Scientist: How can a nanobody cover a surface where oily and aromatic side chains lie among charged ones, without burying a charge unpaired? That is the problem at this site on a DUF302 domain-containing protein from Thermoplasmatales.

The target is: MYAYEKVVDSGADQLFSRIYKKLKDENWVVVSYVDISEMMKKQYNITMEPYYIMDVCYPPAARELLDDNYDIGAFIPCKVILAQRDKKTKVIIPRPSVLSREFLNSSGKIAEKYEDIIINLVDAEIK

The starting nanobody, numbered sequentially rather than by an antibody scheme, is: QVQLQESGGGLVQAGGSLRLSCAVSGIIFSEYDMYWYRQAPGKQRELVAIIFRIGLTTYADSAKGRFTISRDNTKNTVYLQMDNLKPEDTAVYYCNAEKGIIAYWGQGTQVTVSS

The predicted pose of the binder on its target:
């Protein structure tokens, strides 16, 4: 409920590259990403399956969202999470609309408009 | 001062190959995602290929199967191997380095593919 979630048979490395390019092609900005498995291996010598967190922004949405509720920064930029386990990948996109309704006394309608766009882009890419 | 210097462009017959290089200084190269873009006269700049700091790659449809992006972090250099070149590949090719919202661009190298 708090997030879009889907499990697919593809590996997270492949999904990361495909989703990143799709978002860039559609003029979404990946403002940062973290490769958790790389970080754990390099910093702690711990081996784990691929795990990516992408922070994704559509700049016109950010201004509109901040103008509506300045505390929305607690839940934006949108995240796209690729969590591989047992050769399957869970794709998770937390929904700022739901989170802002629950915790910020917001209607969530502006957030829902933009999160639905990214959810649809990602869902179409991972089929 | 950050510098991205492309080289390896030139004139080549259709079906031929070229290897572009982009030497980078003034940044911690291993922390950046590296891109090749191209722009033909009168056209918008278009993405050709990405190589992420973590080693993953992705390609535009027009480049798949013909072009290979690679990087050498010990030489602070990104490469674009272009095989089976077509006249449609004629463009100025630009190197681009990105880390989050920080971006740097090279000045470009001309690639001309004659029929």
């Amino acid at each position: 409920m708090y997030a879009y979630e889907k499990v697919v048979d593809s590996g997270a490395d492949q999904l990361f590259s495909r989703i990143y390019k799709k978002l860039k092609d559609e003029n979404w900005v990946v403002v940062s990403y973290v490769d958790i498995s790389e970080m754990m291996k390099k910093q702690y010598n711990i081996t784990m399956e691929p795990y990516y967190i992408m922070d994704v922004c559509y700049p016109p949405a950010a201004r509109e969202l901040l103008d509506d509720n300045y505390d929305i920064g607690a839940f934006i930029p949108c995240k796209v999470i690729l969590a591989q386990r047992d050769k399957k990948t869970k794709v998770i996109i937390p929904r700022p609309s739901v989170l802002s309704r629950e915790f910020l006394n917001s209607s969530g309608k502006i957030a829902e408009k933009y999160e639905d766009i990214i959810i649809n882009l990602v869902d179409a890419e991972i089929k | 001062q950050v510098q991205l210097q492309e080289s390896g462009g030139g004139l080549v017959q259709a079906g031929g190959s070229l290897r572009l290089s982009c030497a980078v200084s003034g940044i911690i190269f291993s922390e950046y995602d590296m891109y090749w873009y191209r722009q033909a006269p009168g056209k918008q700049r278009e993405l050709v290929a990405i190589i992420f700091r973590i080693g993953l790659t992705t390609y535009a449809d027009s480049a798949k199967g013909r072009f290979t992006i690679s990087r050498d972090n010990t030489k602070n250099t990104v490469y674009l191997q272009m095989d089976n070149l077509k006249p449609e590949d004629t463009a100025v090719y630009y190197c681009n380095a990105e880390k989050g919202i920080i971006a740097y661009w090279g000045q470009g190298t001309q690639v001309t593919v004659s029929s």

Colleague: Every structure and binding effect here is computed, not measured. The binder's CDR2 lies across the target's helical Phe16, Ser17 and Tyr20 and its strand residue Tyr33, while Glu98 in CDR3 forms a salt bridge with target Lys24.

Scientist: Does I101F, in CDR3, hold the target more firmly than the starting design?

Colleague: Yes, more firmly, by prediction. Ile101 has no steady contact, whereas Phe101 rests against target Val29, Val31 and Cys57. The larger ring probably reaches a hydrophobic patch that isoleucine misses. Binder Ile54 also gains contact with target Glu38. This design becomes the parent sequence, the best so far.

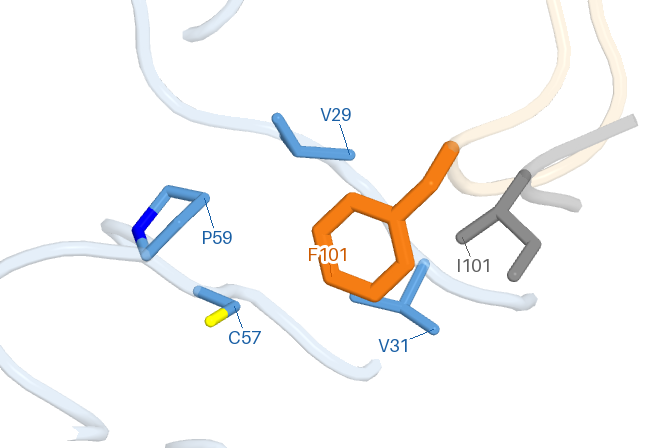
I101F beside target Val29, Val31, Cys57 and Pro59, with the old side chain gray, the new one orange and target residues blue. In every panel, a dashed line is a polar contact in that particular model; the description keeps to bonds found in a majority of the models.

Scientist: Is binding impaired by I50P, E98W and G100H together?

Colleague: Yes, severely, in the prediction. No reliable pose emerges, so I can only infer why. Proline replaces a CDR2 side chain touching target Tyr20 and may distort the strand, tryptophan cannot keep the salt bridge to target Lys24, and histidine adds bulk where glycine grazes target Val29, Val30 and Val31. The parent sequence stays.

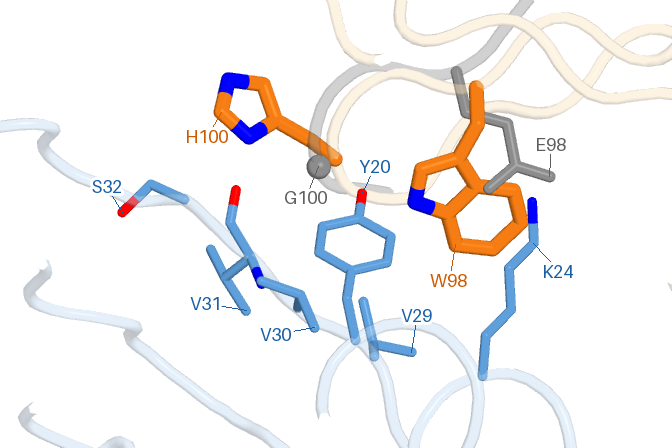
E98W and G100H with target Tyr20, Lys24 and Val29 through Ser32.

Scientist: Does binding survive D33E in CDR1, with I50F and F52I in CDR2, intact?

Colleague: No, it is predicted to weaken, and the placement becomes uncertain. In the parent sequence, Asp33 hydrogen-bonds to target Tyr20 and Tyr33, and Phe52 nestles among target Phe16, Ser17, Tyr20 and Tyr33. Moving the ring from position 52 to 50 may spoil that fit, but no substitution is isolated.

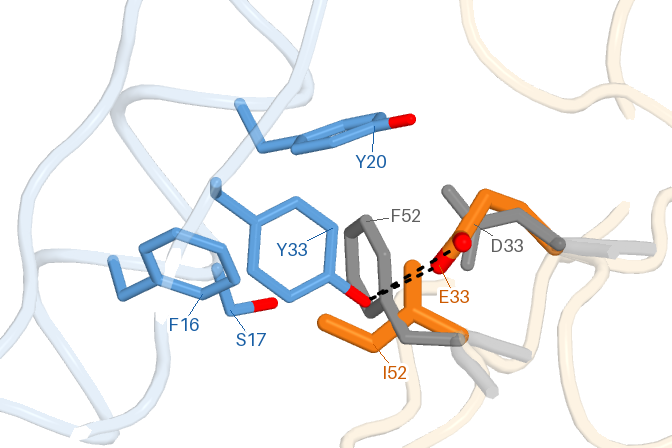
F52I and D33E with target Phe16, Ser17, Tyr20 and Tyr33.

Scientist: Imagine a design differing from the parent sequence only by G100V. How would its affinity compare?

Colleague: Its expected affinity is lower, with no dependable pose. Gly100 only brushes the target's valine stretch. Valine might seem a natural partner, but its branched side chain may crowd that strand or strain the CDR3 loop.

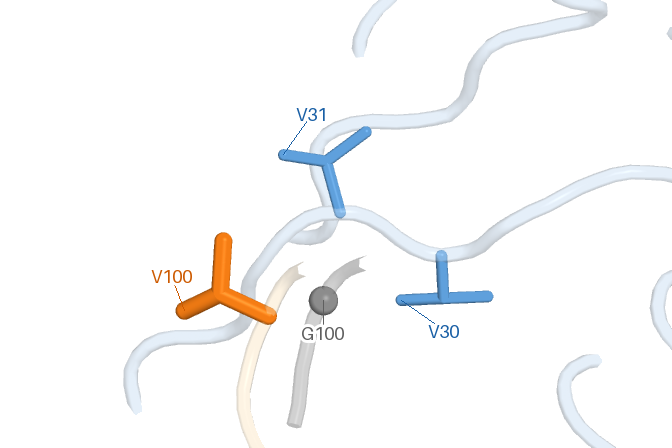
G100V beside target Val30 and Val31.

Scientist: What is the net effect of R53M and T57N in CDR2, with F101V?

Colleague: A large predicted loss, and the complex cannot be placed reliably. Methionine cannot make the hydrogen bonds Arg53 offers target Tyr33, while Thr57 hardly meets target Ser17 to begin with. Valine probably falls short of the patch Phe101 covers, though the blame cannot be divided.

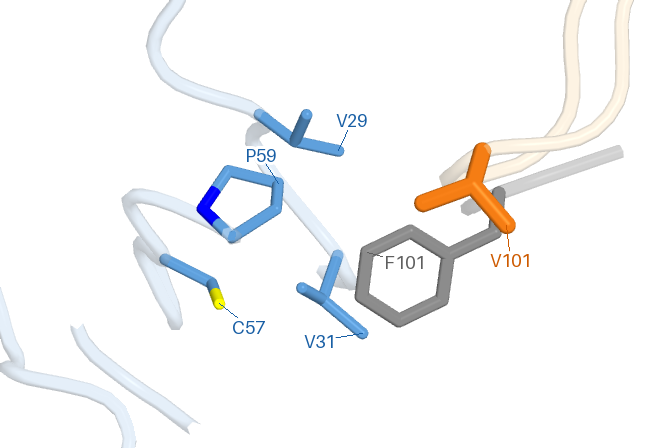
F101V with target Val29, Val31, Cys57 and Pro59.

Scientist: I'm curious whether D33E with T58D, in CDR2, leaves the target more firmly bound.

Colleague: Yes, the modelled grip is firmer. Thr58 merely leans on target Lys21, whereas Asp58 forms a salt bridge with it and hydrogen-bonds to target Ser17. Glu33 keeps the hydrogen bond to target Tyr33 but drops the one to Tyr20. Binder Leu47, Ile50 and Phe52 lose contact with target Lys21, Tyr20 and Tyr33, respectively. The charge pair plausibly outweighs those losses, although the substitutions arrive together. Both carry forward.

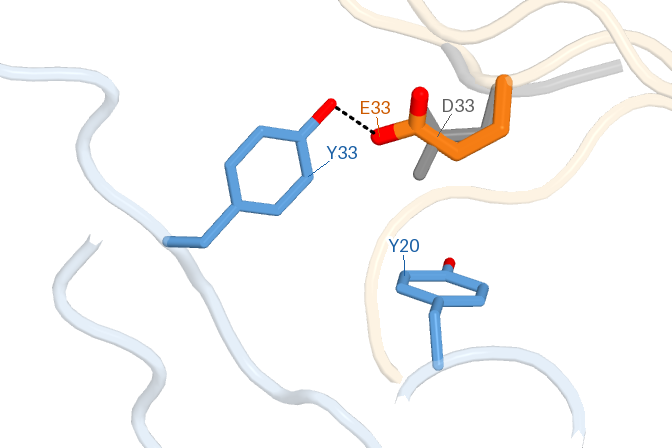
D33E beside target Tyr20 and Tyr33.

Scientist: Does R53K impair binding?

Colleague: Not at all; predicted binding is enhanced. Arg53 lies against target Tyr33 and hydrogen-bonds to its backbone. Lys53 keeps only the packing, and binder Ile54 loses contact with target Asp35. These contacts don't explain the gain, but the backbone bond appears dispensable. Lys53 joins the parent sequence.

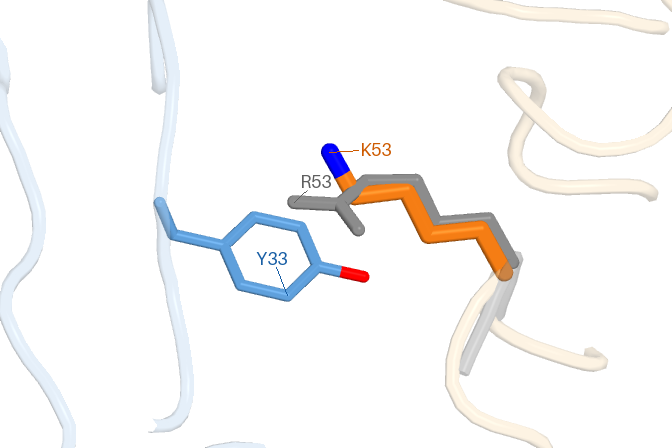
R53K beside target Tyr33.

Scientist: Does binding come through D58Y and Y59G intact?

Colleague: No, the prediction is weaker. Tyr58 still touches target Ser17 and Lys21, but without the hydrogen bond or salt bridge. Binder position 59 has no steady contact either way, though glycine could loosen the strand. Binder Ile50 and Ile54 regain target Tyr20 and Asp35, apparently without compensating.

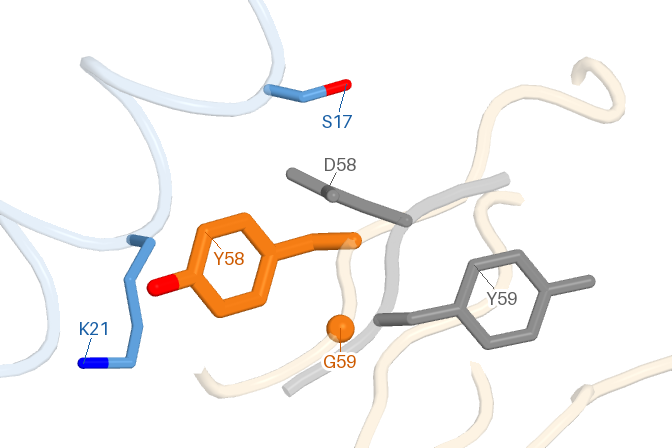
D58Y and Y59G with target Ser17 and Lys21.

Scientist: Suppose the parent sequence takes Y35V in CDR1, D58I and G100Y. How does affinity compare?

Colleague: It is computed to be far lower, with no trustworthy pose. Valine shortens the side chain resting on target Lys24, isoleucine leaves target Lys21 without its charged partner, and tyrosine may crowd the target's valines. Any of these could contribute.

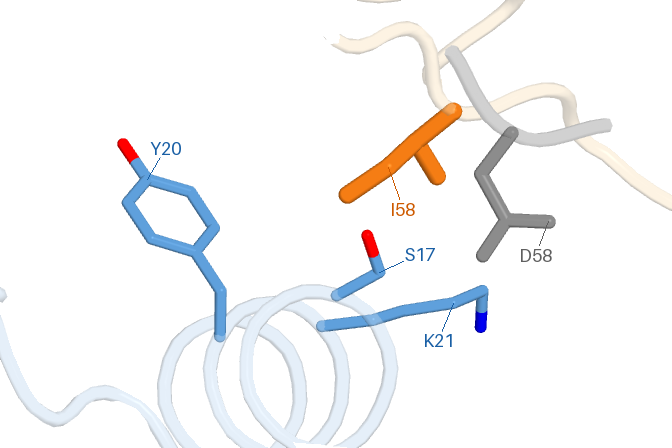
D58I with target Ser17, Tyr20 and Lys21.

Scientist: What is the net result of E33Y, Y35W and G100F?

Colleague: A heavy predicted loss, leaving the binding geometry unresolved. The design removes the carboxylate bonded to target Tyr33, enlarges the ring against target Lys24 and puts another ring beside the target's valines. Aromatics can bury much surface, but here they may lack room.

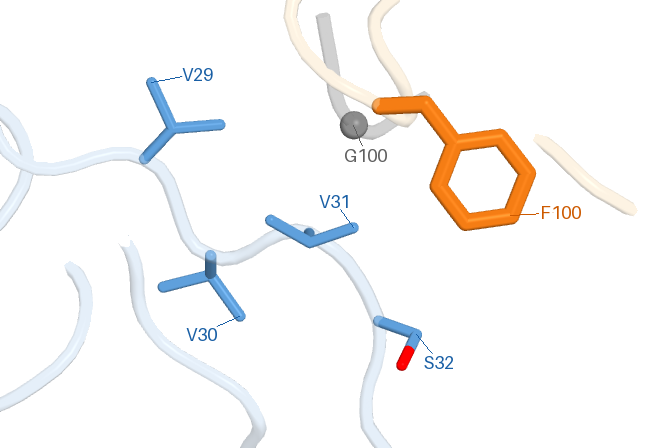
G100F, laid onto the earlier design's pose, with target Val29 through Ser32.

Scientist: Would Y35F, D58S and F101L bind the target more firmly?

Colleague: No, much less firmly, as modelled. Phe35 keeps contact with target Lys24 and adds Tyr20. Ser58 touches target Lys21 but loses the salt bridge and the hydrogen bond to Ser17. Leu101 reaches only target Val29, where Phe101 by now covers Val29, Val31 and Pro59. Both the polar and the hydrophobic anchor seem diminished.

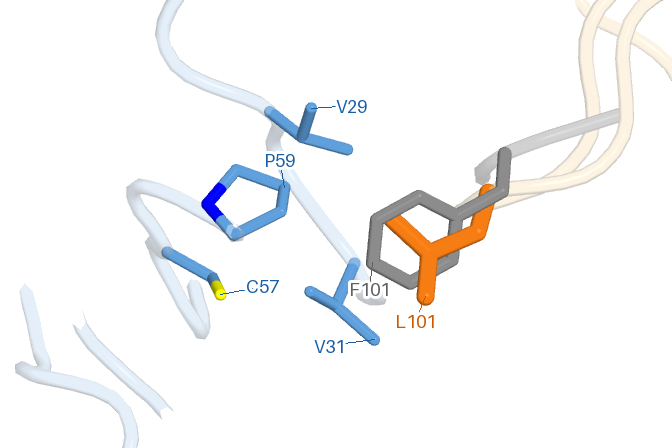
F101L with target Val29, Val31, Cys57 and Pro59.

Scientist: Is binding harmed by E33V and F52H?

Colleague: Yes, predicted binding drops sharply, and no convincing pose remains. Valine cannot hydrogen-bond to target Tyr33 as Glu33 does. Histidine keeps a ring at binder position 52, but a smaller, more polar one, which may suit target Phe16 and Tyr20 poorly.

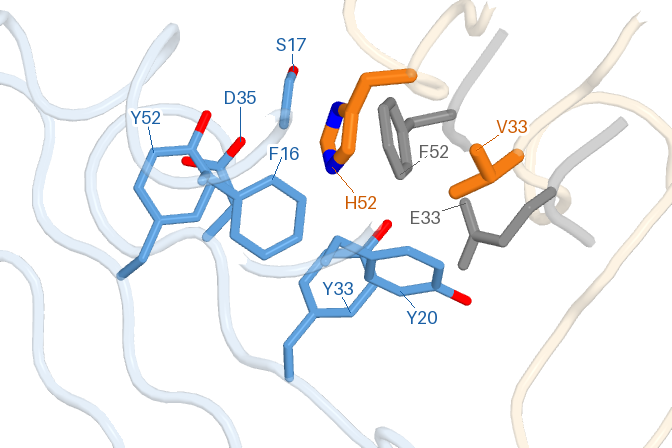
F52H and E33V with target Phe16, Ser17, Tyr20, Tyr33, Asp35 and Tyr52.

Scientist: Does binding survive D58S alone?

Colleague: No, it weakens greatly in the prediction. Ser58 again touches target Lys21 without the salt bridge or the bond to target Ser17, and binder Ile50 regaining target Tyr20 does not rescue it. This isolates position 58 and suggests that a hydroxyl cannot stand in for the carboxylate. It could also account for much of the loss alongside Y35F and F101L.

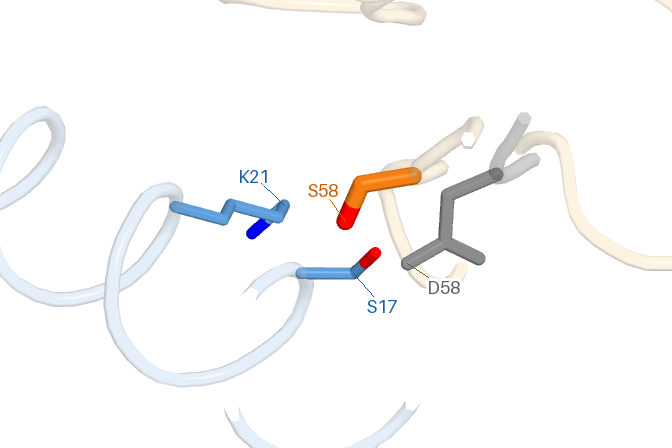
D58S beside target Ser17 and Lys21.

Scientist: Picture the parent sequence with G100A, I102L and A103S, all in CDR3. How does its affinity compare?

Colleague: The expected affinity is higher. Ala100 settles against target Val31, which glycine only skims. Binder positions 102 and 103 make no steady contact before or after, and Asp58 loses its packing against target Ser17 while keeping the hydrogen bond. A methyl may fill a gap too tight for valine, though the other substitutions could help by shaping the loop. All three carry forward.

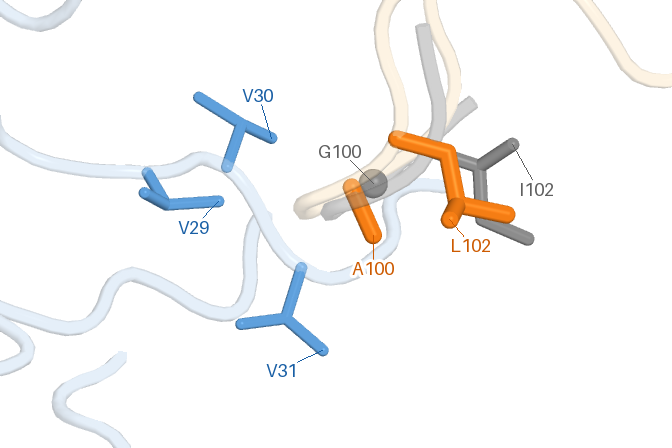
G100A and I102L with target Val29, Val30 and Val31.

Scientist: What net effect do L56E, in CDR2, and F101I have?

Colleague: A large computed loss, without a credible pose. Leu56 lies against target Asp13 and Phe16, so glutamate would bring negative charge beside an acid and an oily ring. Position 101 also reverts to the isoleucine that made no steady contact at the start. The parent sequence stands.

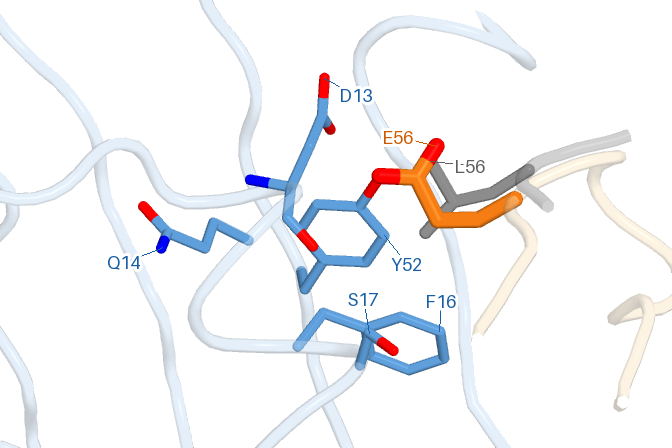
L56E with target Asp13, Gln14, Phe16, Ser17 and Tyr52.

Scientist: Do F52R, I54S and F101T leave the target bound more firmly?

Colleague: No, far less firmly by prediction, and the pose is uncertain. Arginine puts charge against target Phe16 and Tyr20. Serine shrinks the side chain that meets target Tyr33, Glu38 and Tyr52, and threonine removes the ring from the valine patch. Making these packing residues polar probably costs much hydrophobic burial.

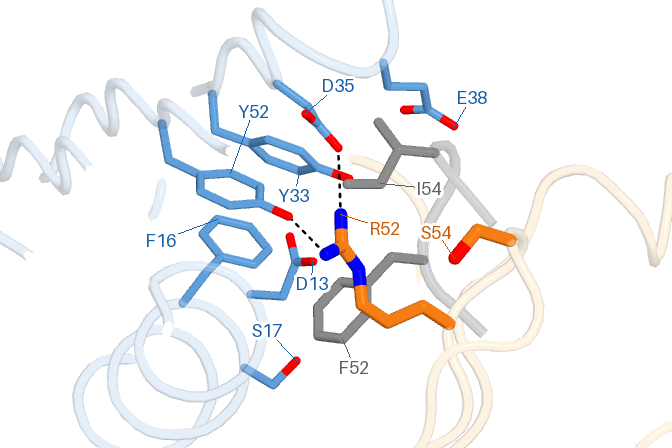
F52R and I54S with target Asp13, Phe16, Ser17, Tyr33, Asp35, Glu38 and Tyr52.

Scientist: Which design comes out best overall?

Colleague: The one combining D33E, R53K, T58D, G100A, I101F, I102L and A103S. Its predicted binding is far better than the start's, and its modelled interface is confident.

Its sequence is: QVQLQESGGGLVQAGGSLRLSCAVSGIIFSEYEMYWYRQAPGKQRELVAIIFKIGLTDYADSAKGRFTISRDNTKNTVYLQMDNLKPEDTAVYYCNAEKAFLSYWGQGTQVTVSS

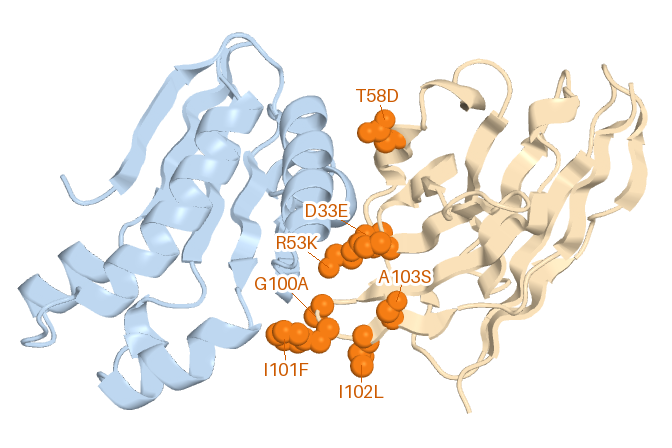
The whole final complex, with the target pale blue, the binder pale orange and side chains that differ from the start as orange spheres.

Scientist: So what does this target want from a binder?

Colleague: The predictions favor hydrophobic packing flanked by matched charges. The clearest single-substitution evidence supports Phe101 over target Val29, Val31 and Pro59, Asp58 pairing with target Lys21 and Ser17, and lysine over arginine at position 53, against target Tyr33. Position 100 seems to need something small, such as alanine.

The predictions also favor keeping Phe52 and Leu56 around target Phe16, Ile54 against target Tyr33 and Tyr52, Glu33 bonded to target Tyr33, and Tyr35 and Glu98 at target Lys24, though these were changed only in combinations. They argue against bulk or branching at binder position 100, losing the carboxylate at 58, shrinking the ring at 101, and polar or charged replacements in the hydrophobic CDR2 contacts.